Researcher: The target is the bacterial NADH-quinone oxidoreductase subunit NuoE: MIPETLRNELSEHCAHYPSRQVGLIYVLQKLQEHYGGWLPDEAIRQAADIVGVPEPEVEGVATFYNWFFREPVGKTIIACCDSISCYLCGCEAVIDRLKNRLGIEIGQTTPDGQFTLLPVVCLGNCDRAPSILVGDTLYERVTPEMVDEILARHSREAKEGRP

The starting design is a 90-residue minibinder: GSRAIYRRMMRLAGGDEFERMVVNEIQFIVMMAAGELDDEEFVRKHVRMMMNHPRERRVFLRIMKELKEEMPEERELLEEVERLVKKLLQ

Co-folded model of the target and the binder:
Amino acid sequence: MIPETLRNELSEHCAHYPSRQVGLIYVLQKLQEHYGGWLPDEAIRQAADIVGVPEPEVEGVATFYNWFFREPVGKTIIACCDSISCYLCGCEAVIDRLKNRLGIEIGQTTPDGQFTLLPVVCLGNCDRAPSILVGDTLYERVTPEMVDEILARHSREAKEGRP
Amino acid sequence: GSRAIYRRMMRLAGGDEFERMVVNEIQFIVMMAAGELDDEEFVRKHVRMMMNHPRERRVFLRIMKELKEEMPEERELLEEVERLVKKLLQ
């Protein structure tokens, strides 16, 4: 379900990259933009066909990189590190506050479409844990009390059309 | 140029899948710095995600340091990569 002109453009771009995996990343990003910010199953099949790699390889890339989404997501992604090191430093309490304030569980999007709460593989920031990424902003040593201001800040930025 | 840098970065990453992922992200920046990719919005997203992810940022900084040591003939391009990263983070 993509225009032939887009498909041809993506196919031509793949030839210029030093590896098929680099080209796949480019193709997946453009397909995600085309589908409104996420990758349906057909985008996985299209990427596999365009790049010339098996669908499981595409799925692996799409689930490995933090910026590819396999389901519709809100305007702002809140990514919480759920590693055992972050857990021991109190990330559970921060995640619980996020769930309570947003009215959602991990993996869900707020009804107004503003926020999606996702787990993320370790950010590698355990000496400054708990850490969360809100959009592309890193917050460190987060306490549950800080959650309210963080959410308010990003709600204001969402009104201004910012990621 | 950009393909020689890619091959060197992949050697520096070795078999580490996380670092190889970061190398692929860096390659987009190298290609833009070399005038081989003109999609600034695309590259800006990758720069912001990479540099705001502490683990990815550390890989980027280490690889840039090692590239400067190992490939003095690419100094001008590598300096442009660094300038581009600073520009795109703003």

Where do they meet?

Modeller: The binder's helices cover a largely hydrophobic target surface including Pro18, Val22, Ile25, Tyr26, Tyr65 and Trp67, and reach loops around Gly124 and Asp136. All structures and binding effects here are computed, not measured.

Researcher: With the starting design as the template, what does phenylalanine 42 to tyrosine do? It sits in helix 3, against target Tyr26 and Gln29.

Modeller: It is predicted to be deleterious. Both contacts persist, so they don't explain it; perhaps the added hydroxyl is costly to bury.

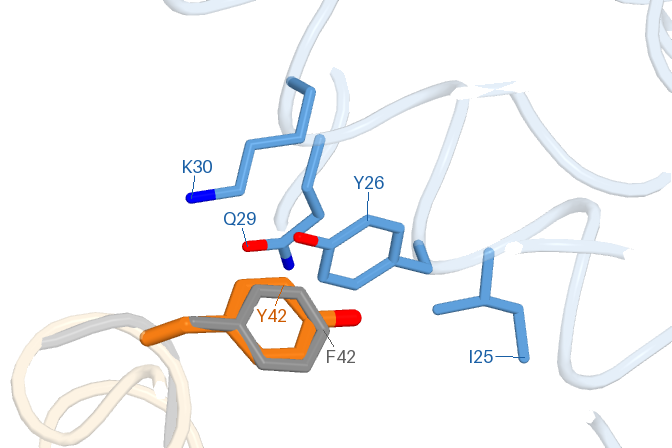
Phenylalanine 42 to tyrosine, with the old side chain gray, the new one orange, and target Ile25, Tyr26, Gln29 and Lys30 blue. Here and below, any dashes link polar atoms that lie close in one sampled model; the discussion ignores those that don't recur across predictions.

Researcher: And that mutation together with arginine 58 to asparagine? The arginine, in helix 4, hydrogen-bonds to the target's Gly124 backbone.

Modeller: Predicted affinity is lower than the template's. Tyr42 keeps its neighbours, while the shorter Asn58 has no lasting contact. The tyrosine is unfavourable alone, so the asparagine's share is unclear.

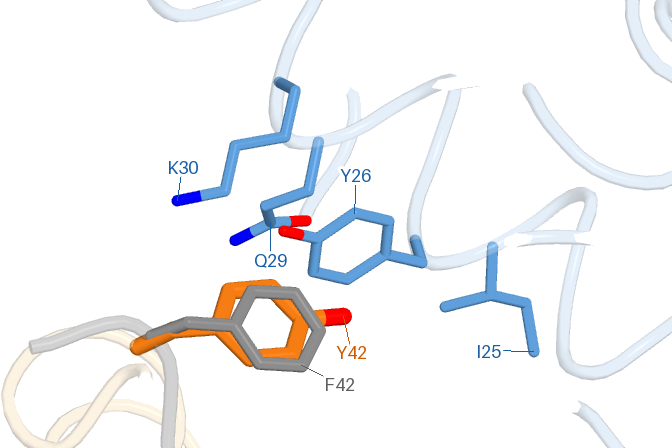
Phenylalanine 42 to tyrosine beside target Tyr26 and Gln29.

Researcher: Binder Tyr6, in helix 1, lies against target Pro18, Ser19 and Val22 and hydrogen-bonds to the serine. What about tyrosine 6 to leucine?

Modeller: That is predicted to diminish binding. Leucine retains only Pro18, which binder Met31 now also touches. The ring's reach and its hydroxyl probably both matter.

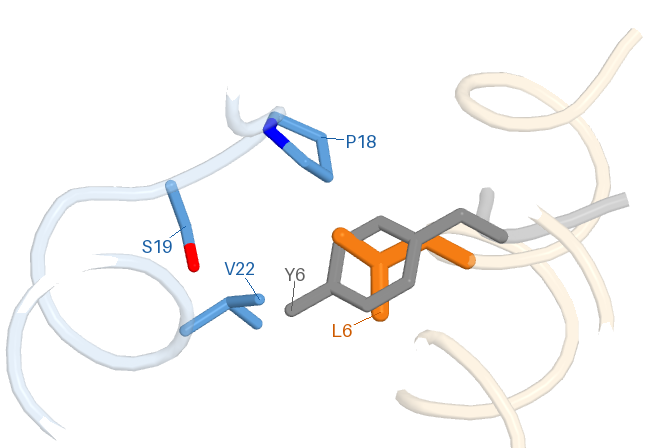
Tyrosine 6 to leucine near target Pro18, Ser19 and Val22.

Researcher: Take arginine 3 to alanine with leucine 61 to glutamate. Arg3, in helix 1, hydrogen-bonds to the target's His16 backbone; Leu61, in helix 4, has no regular target partner.

Modeller: The pair is predicted to be neutral, and the template stays. Neither new residue engages the target, which suggests that hydrogen bond is dispensable.

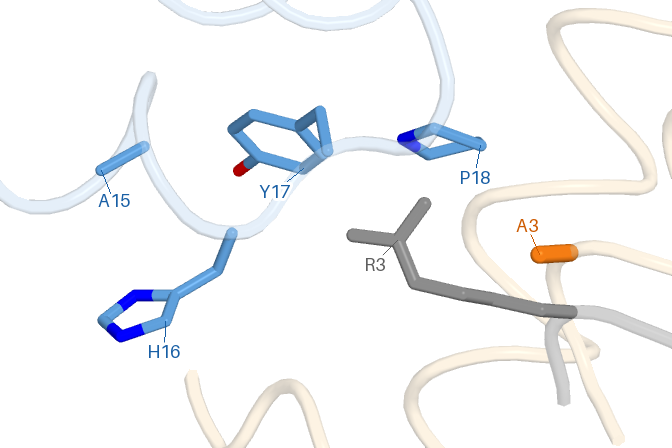
Arginine 3 to alanine near target His16, Tyr17 and Pro18.

Researcher: In helix 3, binder Arg48 forms a salt bridge with target Asp136. How does arginine 48 to tyrosine fare?

Modeller: The mutant has lower predicted affinity. Tyrosine only grazes the aspartate, and losing the charge pairing is the likely cost.

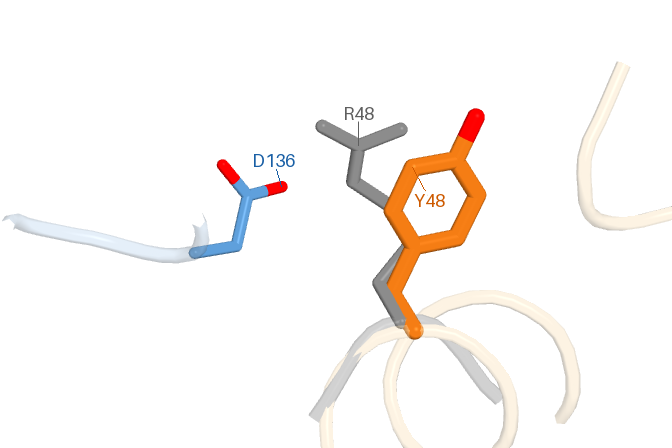
Arginine 48 to tyrosine beside target Asp136.

Researcher: What about proline 54 to leucine, at the start of helix 4? The proline rests on target Asn125 and Leu138.

Modeller: This is predicted to boost binding and becomes the template. Leucine meets target Cys122 instead, while binder Phe18, Met21 and Asn52 gain target Phe64, Val61 and Leu138, respectively. Replacing the rigid proline may let the whole binder settle differently.

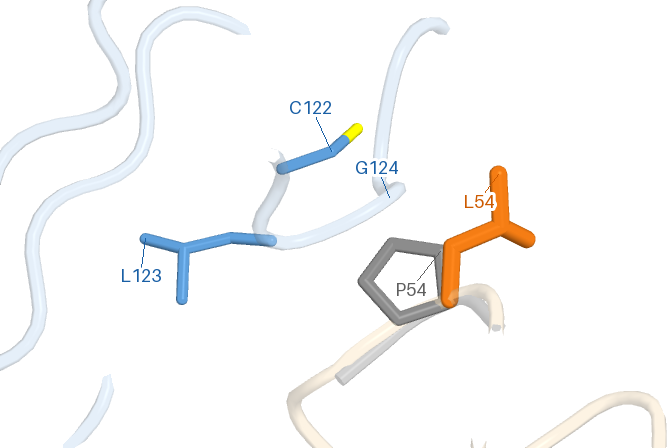
Proline 54 to leucine near target Cys122, Leu123 and Gly124, with the old binder overlaid on the new pose.

Researcher: And glutamine 27 to methionine, where helix 2 touches target Pro18?

Modeller: Predicted affinity is lower. Methionine keeps that contact, but binder Met49 and His53 lose target Leu133 and Leu123, hinting at a shift across the interface.

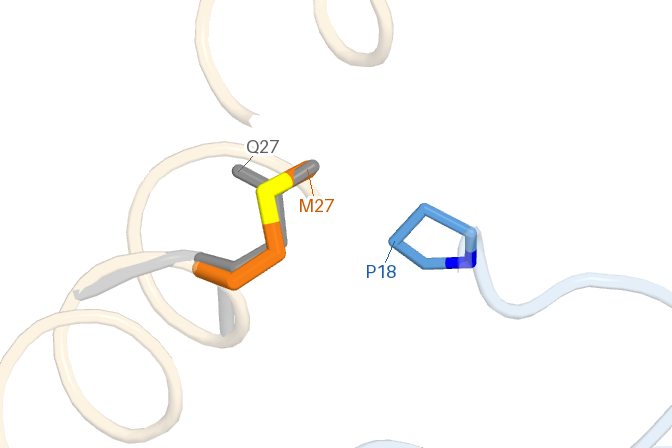
Glutamine 27 to methionine beside target Pro18.

Researcher: Binder His46, in helix 3, leans on target Trp67. What does histidine 46 to glutamine do?

Modeller: It is predicted to be beneficial and joins Leu54 in the template. Glutamine only brushes target Ile25 and Gln29. Binder Asp39 gains a hydrogen bond to target Tyr26, while binder Met49 loses target Leu133. A flexible amide may fit more easily than a ring, though the contacts give no clear explanation.

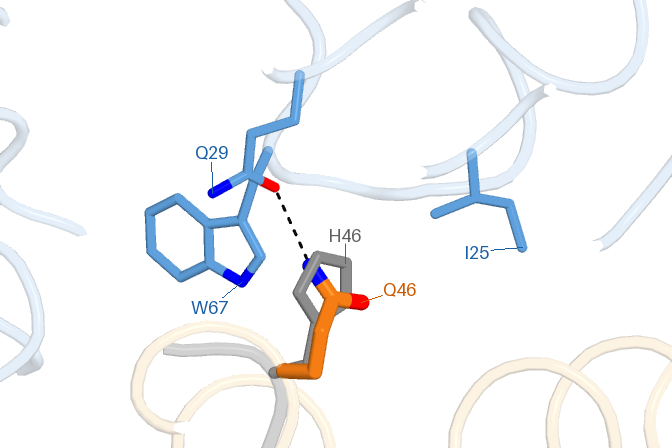
Histidine 46 to glutamine among target Ile25, Gln29 and Trp67.

Researcher: Consider leucine 37 to lysine with aspartate 39 to arginine, both in a loop. Leu37 grazes target His13 and Tyr17; Asp39 bonds to target Tyr26 and forms a salt bridge with Lys30.

Modeller: Predicted affinity is far lower. No reliable bound arrangement emerges, so the new contacts are unknown. Added positive charge near target Lys30 could be repulsive, but neither mutation can be blamed alone.

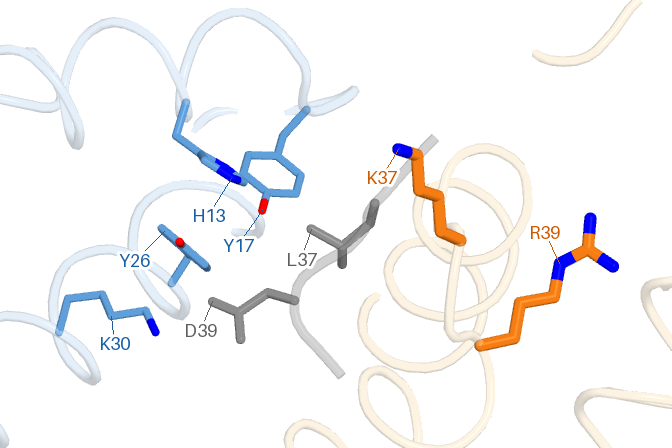
Leucine 37 to lysine and aspartate 39 to arginine, overlaid on the earlier pose near target His13, Tyr17, Tyr26 and Lys30.

Researcher: What about arginine 3 to glutamate with glutamine 46 to histidine? Arg3 now touches target Pro18 and bonds to the Tyr17 backbone; Gln46 skims target Ile25 and Gln29.

Modeller: Together they are predicted to diminish binding. Glu3 has no persistent contact, and His46 returns to target Trp67. Undoing the favourable glutamine may suffice to explain it.

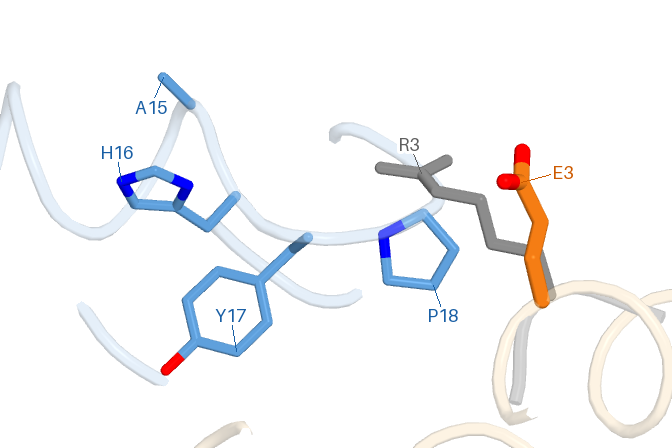
Arginine 3 to glutamate near target His16, Tyr17 and Pro18.

Researcher: And glutamate 56 to methionine, at a helix 4 position with no stable target contact?

Modeller: It is predicted to be deleterious. Methionine reaches target Trp67, but binder Arg3 loses its backbone bond and binder Asn52 loses target Leu133 and Leu138. The new contact seems to come at the expense of others.

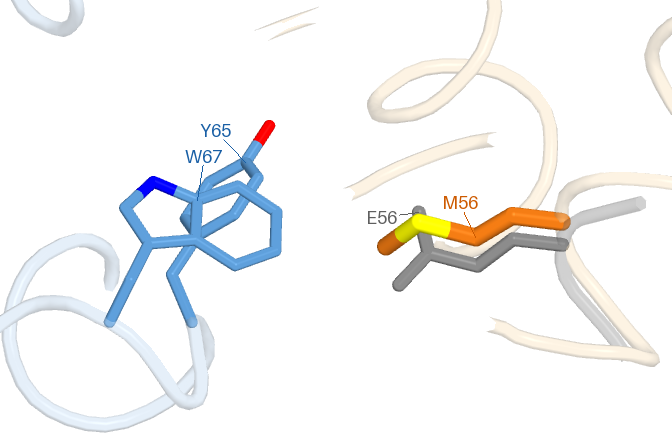
Glutamate 56 to methionine near target Tyr65 and Trp67.

Researcher: In helix 2, Glu25 touches target Tyr65, and Phe28 spans target Tyr17, Val22, Ile25 and Tyr26. What about glutamate 25 to valine with phenylalanine 28 to isoleucine?

Modeller: Predicted affinity is higher, and both enter the template. Binder Val25 contacts target Tyr65 and Trp67, while Ile28 keeps target Val22 and Ile25. Binder Phe42 gains target Ile25, Met49 regains target Leu133, and Gln46 hydrogen-bonds to target Trp67, although binder Arg3 and Asp39 lose their hydrogen bonds. Removing a charge beside aromatic rings and trimming bulk may allow a closer fit; the two effects can't be separated.

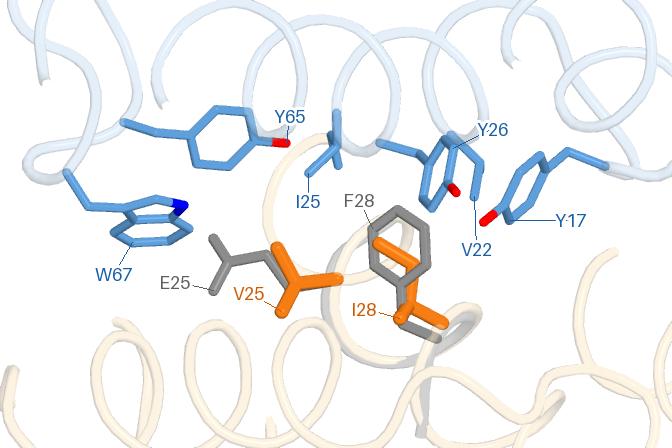
Glutamate 25 to valine and phenylalanine 28 to isoleucine among target Val22, Ile25, Tyr65 and Trp67.

Researcher: Nearby, binder Asn24 hydrogen-bonds to target Gln21 and touches Val22. How does asparagine 24 to phenylalanine fare?

Modeller: It is predicted to be neutral and isn't kept. The ring lies against both residues, and binder Met49 gains target Asp136. Added packing may offset the lost hydrogen bond.

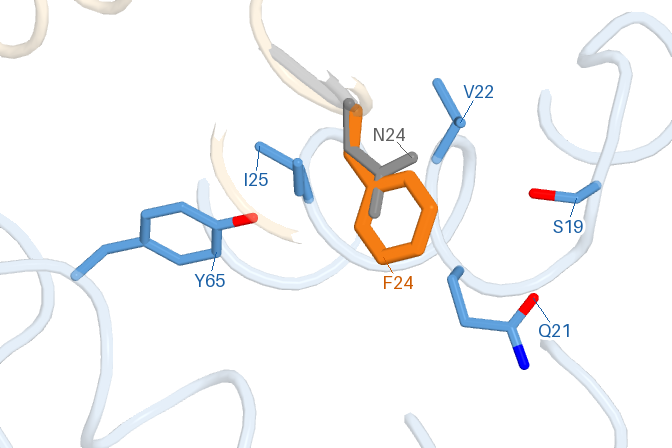
Asparagine 24 to phenylalanine beside target Gln21 and Val22.

Researcher: And methionine 21 to valine? This helix 2 methionine contacts target Val61, Phe64 and Tyr65, and its backbone hydrogen-bonds to that tyrosine.

Modeller: That is predicted to diminish binding sharply. Valine loses only Val61 directly, but binder Gln46, Met49 and Asn52 lose their links to target Trp67, Leu133 and Gly124. The long, flexible methionine probably anchors the pose in a way short, branched valine cannot.

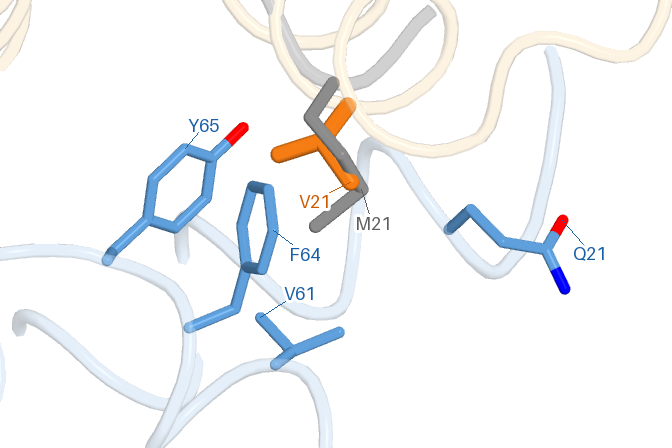
Methionine 21 to valine near target Val61, Phe64 and Tyr65.

Researcher: Binder Phe42 now sits against target Ile25, Tyr26 and Gln29. What does phenylalanine 42 to tryptophan do?

Modeller: The mutation is predicted to be strongly deleterious. Tryptophan keeps the first two but loses Gln29, and binder Asn52 and Arg57 lose hydrogen bonds to the target's Gly124 backbone. Together with the tyrosine result, this suggests little room for anything larger or more polar than phenylalanine.

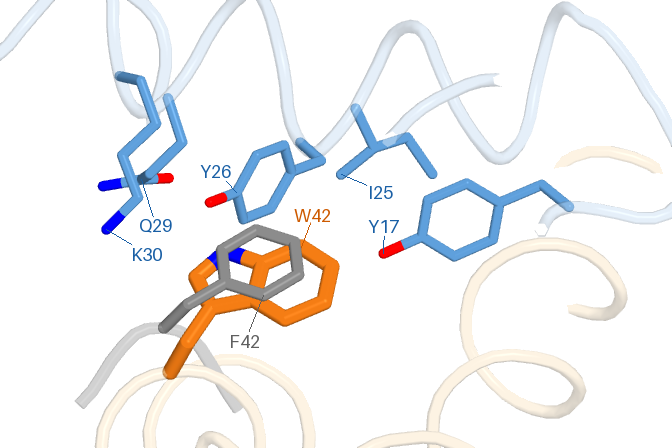
Phenylalanine 42 to tryptophan beside target Ile25, Tyr26 and Gln29.

Researcher: What about glycine 15 to lysine, a loop position that doesn't engage the target?

Modeller: Predicted affinity is about the same, so the template stays. Lysine finds no partner either and presumably faces solvent.

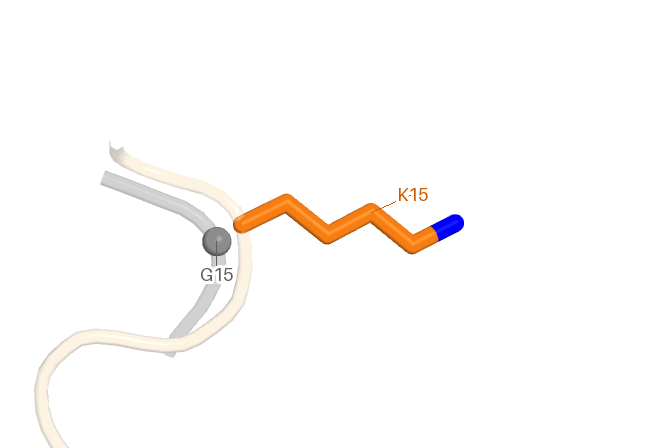
Glycine 15 to lysine, with no target residue close enough to draw.

Researcher: Which design is best overall?

Modeller: The template carrying Val25, Ile28, Gln46 and Leu54, whose predicted affinity is far higher than the starting design's: GSRAIYRRMMRLAGGDEFERMVVNVIQIIVMMAAGELDDEEFVRKQVRMMMNHLRERRVFLRIMKELKEEMPEERELLEEVERLVKKLLQ

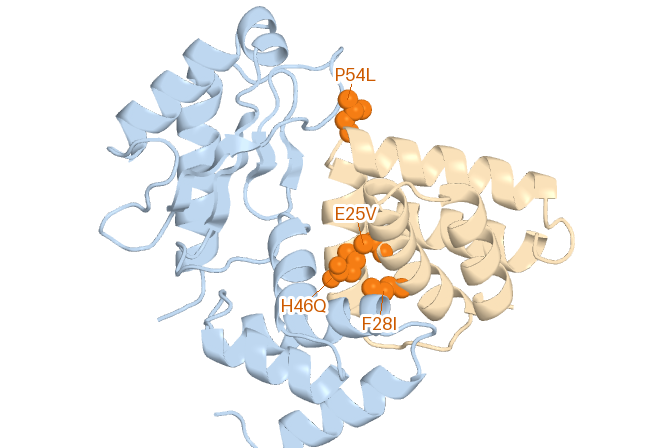
The final complex, with the target pale blue, the binder pale orange and side chains that differ from the start as orange spheres.

Researcher: What does this target want from a binder?

Modeller: The predictions favour a hydrophobic centre with well-matched side chains: a long methionine at 21 reaching target Val61, phenylalanine at 42 against target Ile25, Tyr26 and Gln29, and tyrosine at 6 over target Pro18, Ser19 and Val22. They prefer valine 25 and isoleucine 28 as a pair, and glutamine at 46 beside target Trp67. Leucine is favoured over proline at 54, perhaps indirectly, since it has no lasting contact in the final complex. Around the centre, they favour complementary charges, with binder Asp39 facing target Lys30 and binder Arg48 facing target Asp136.

The largest predicted losses come with valine at 21, tryptophan at 42, or positive charges at both 37 and 39. Methionine at 27 or 56 is also disfavoured, so a hydrophobic contact is worth adding only after weighing what the rest of the interface loses.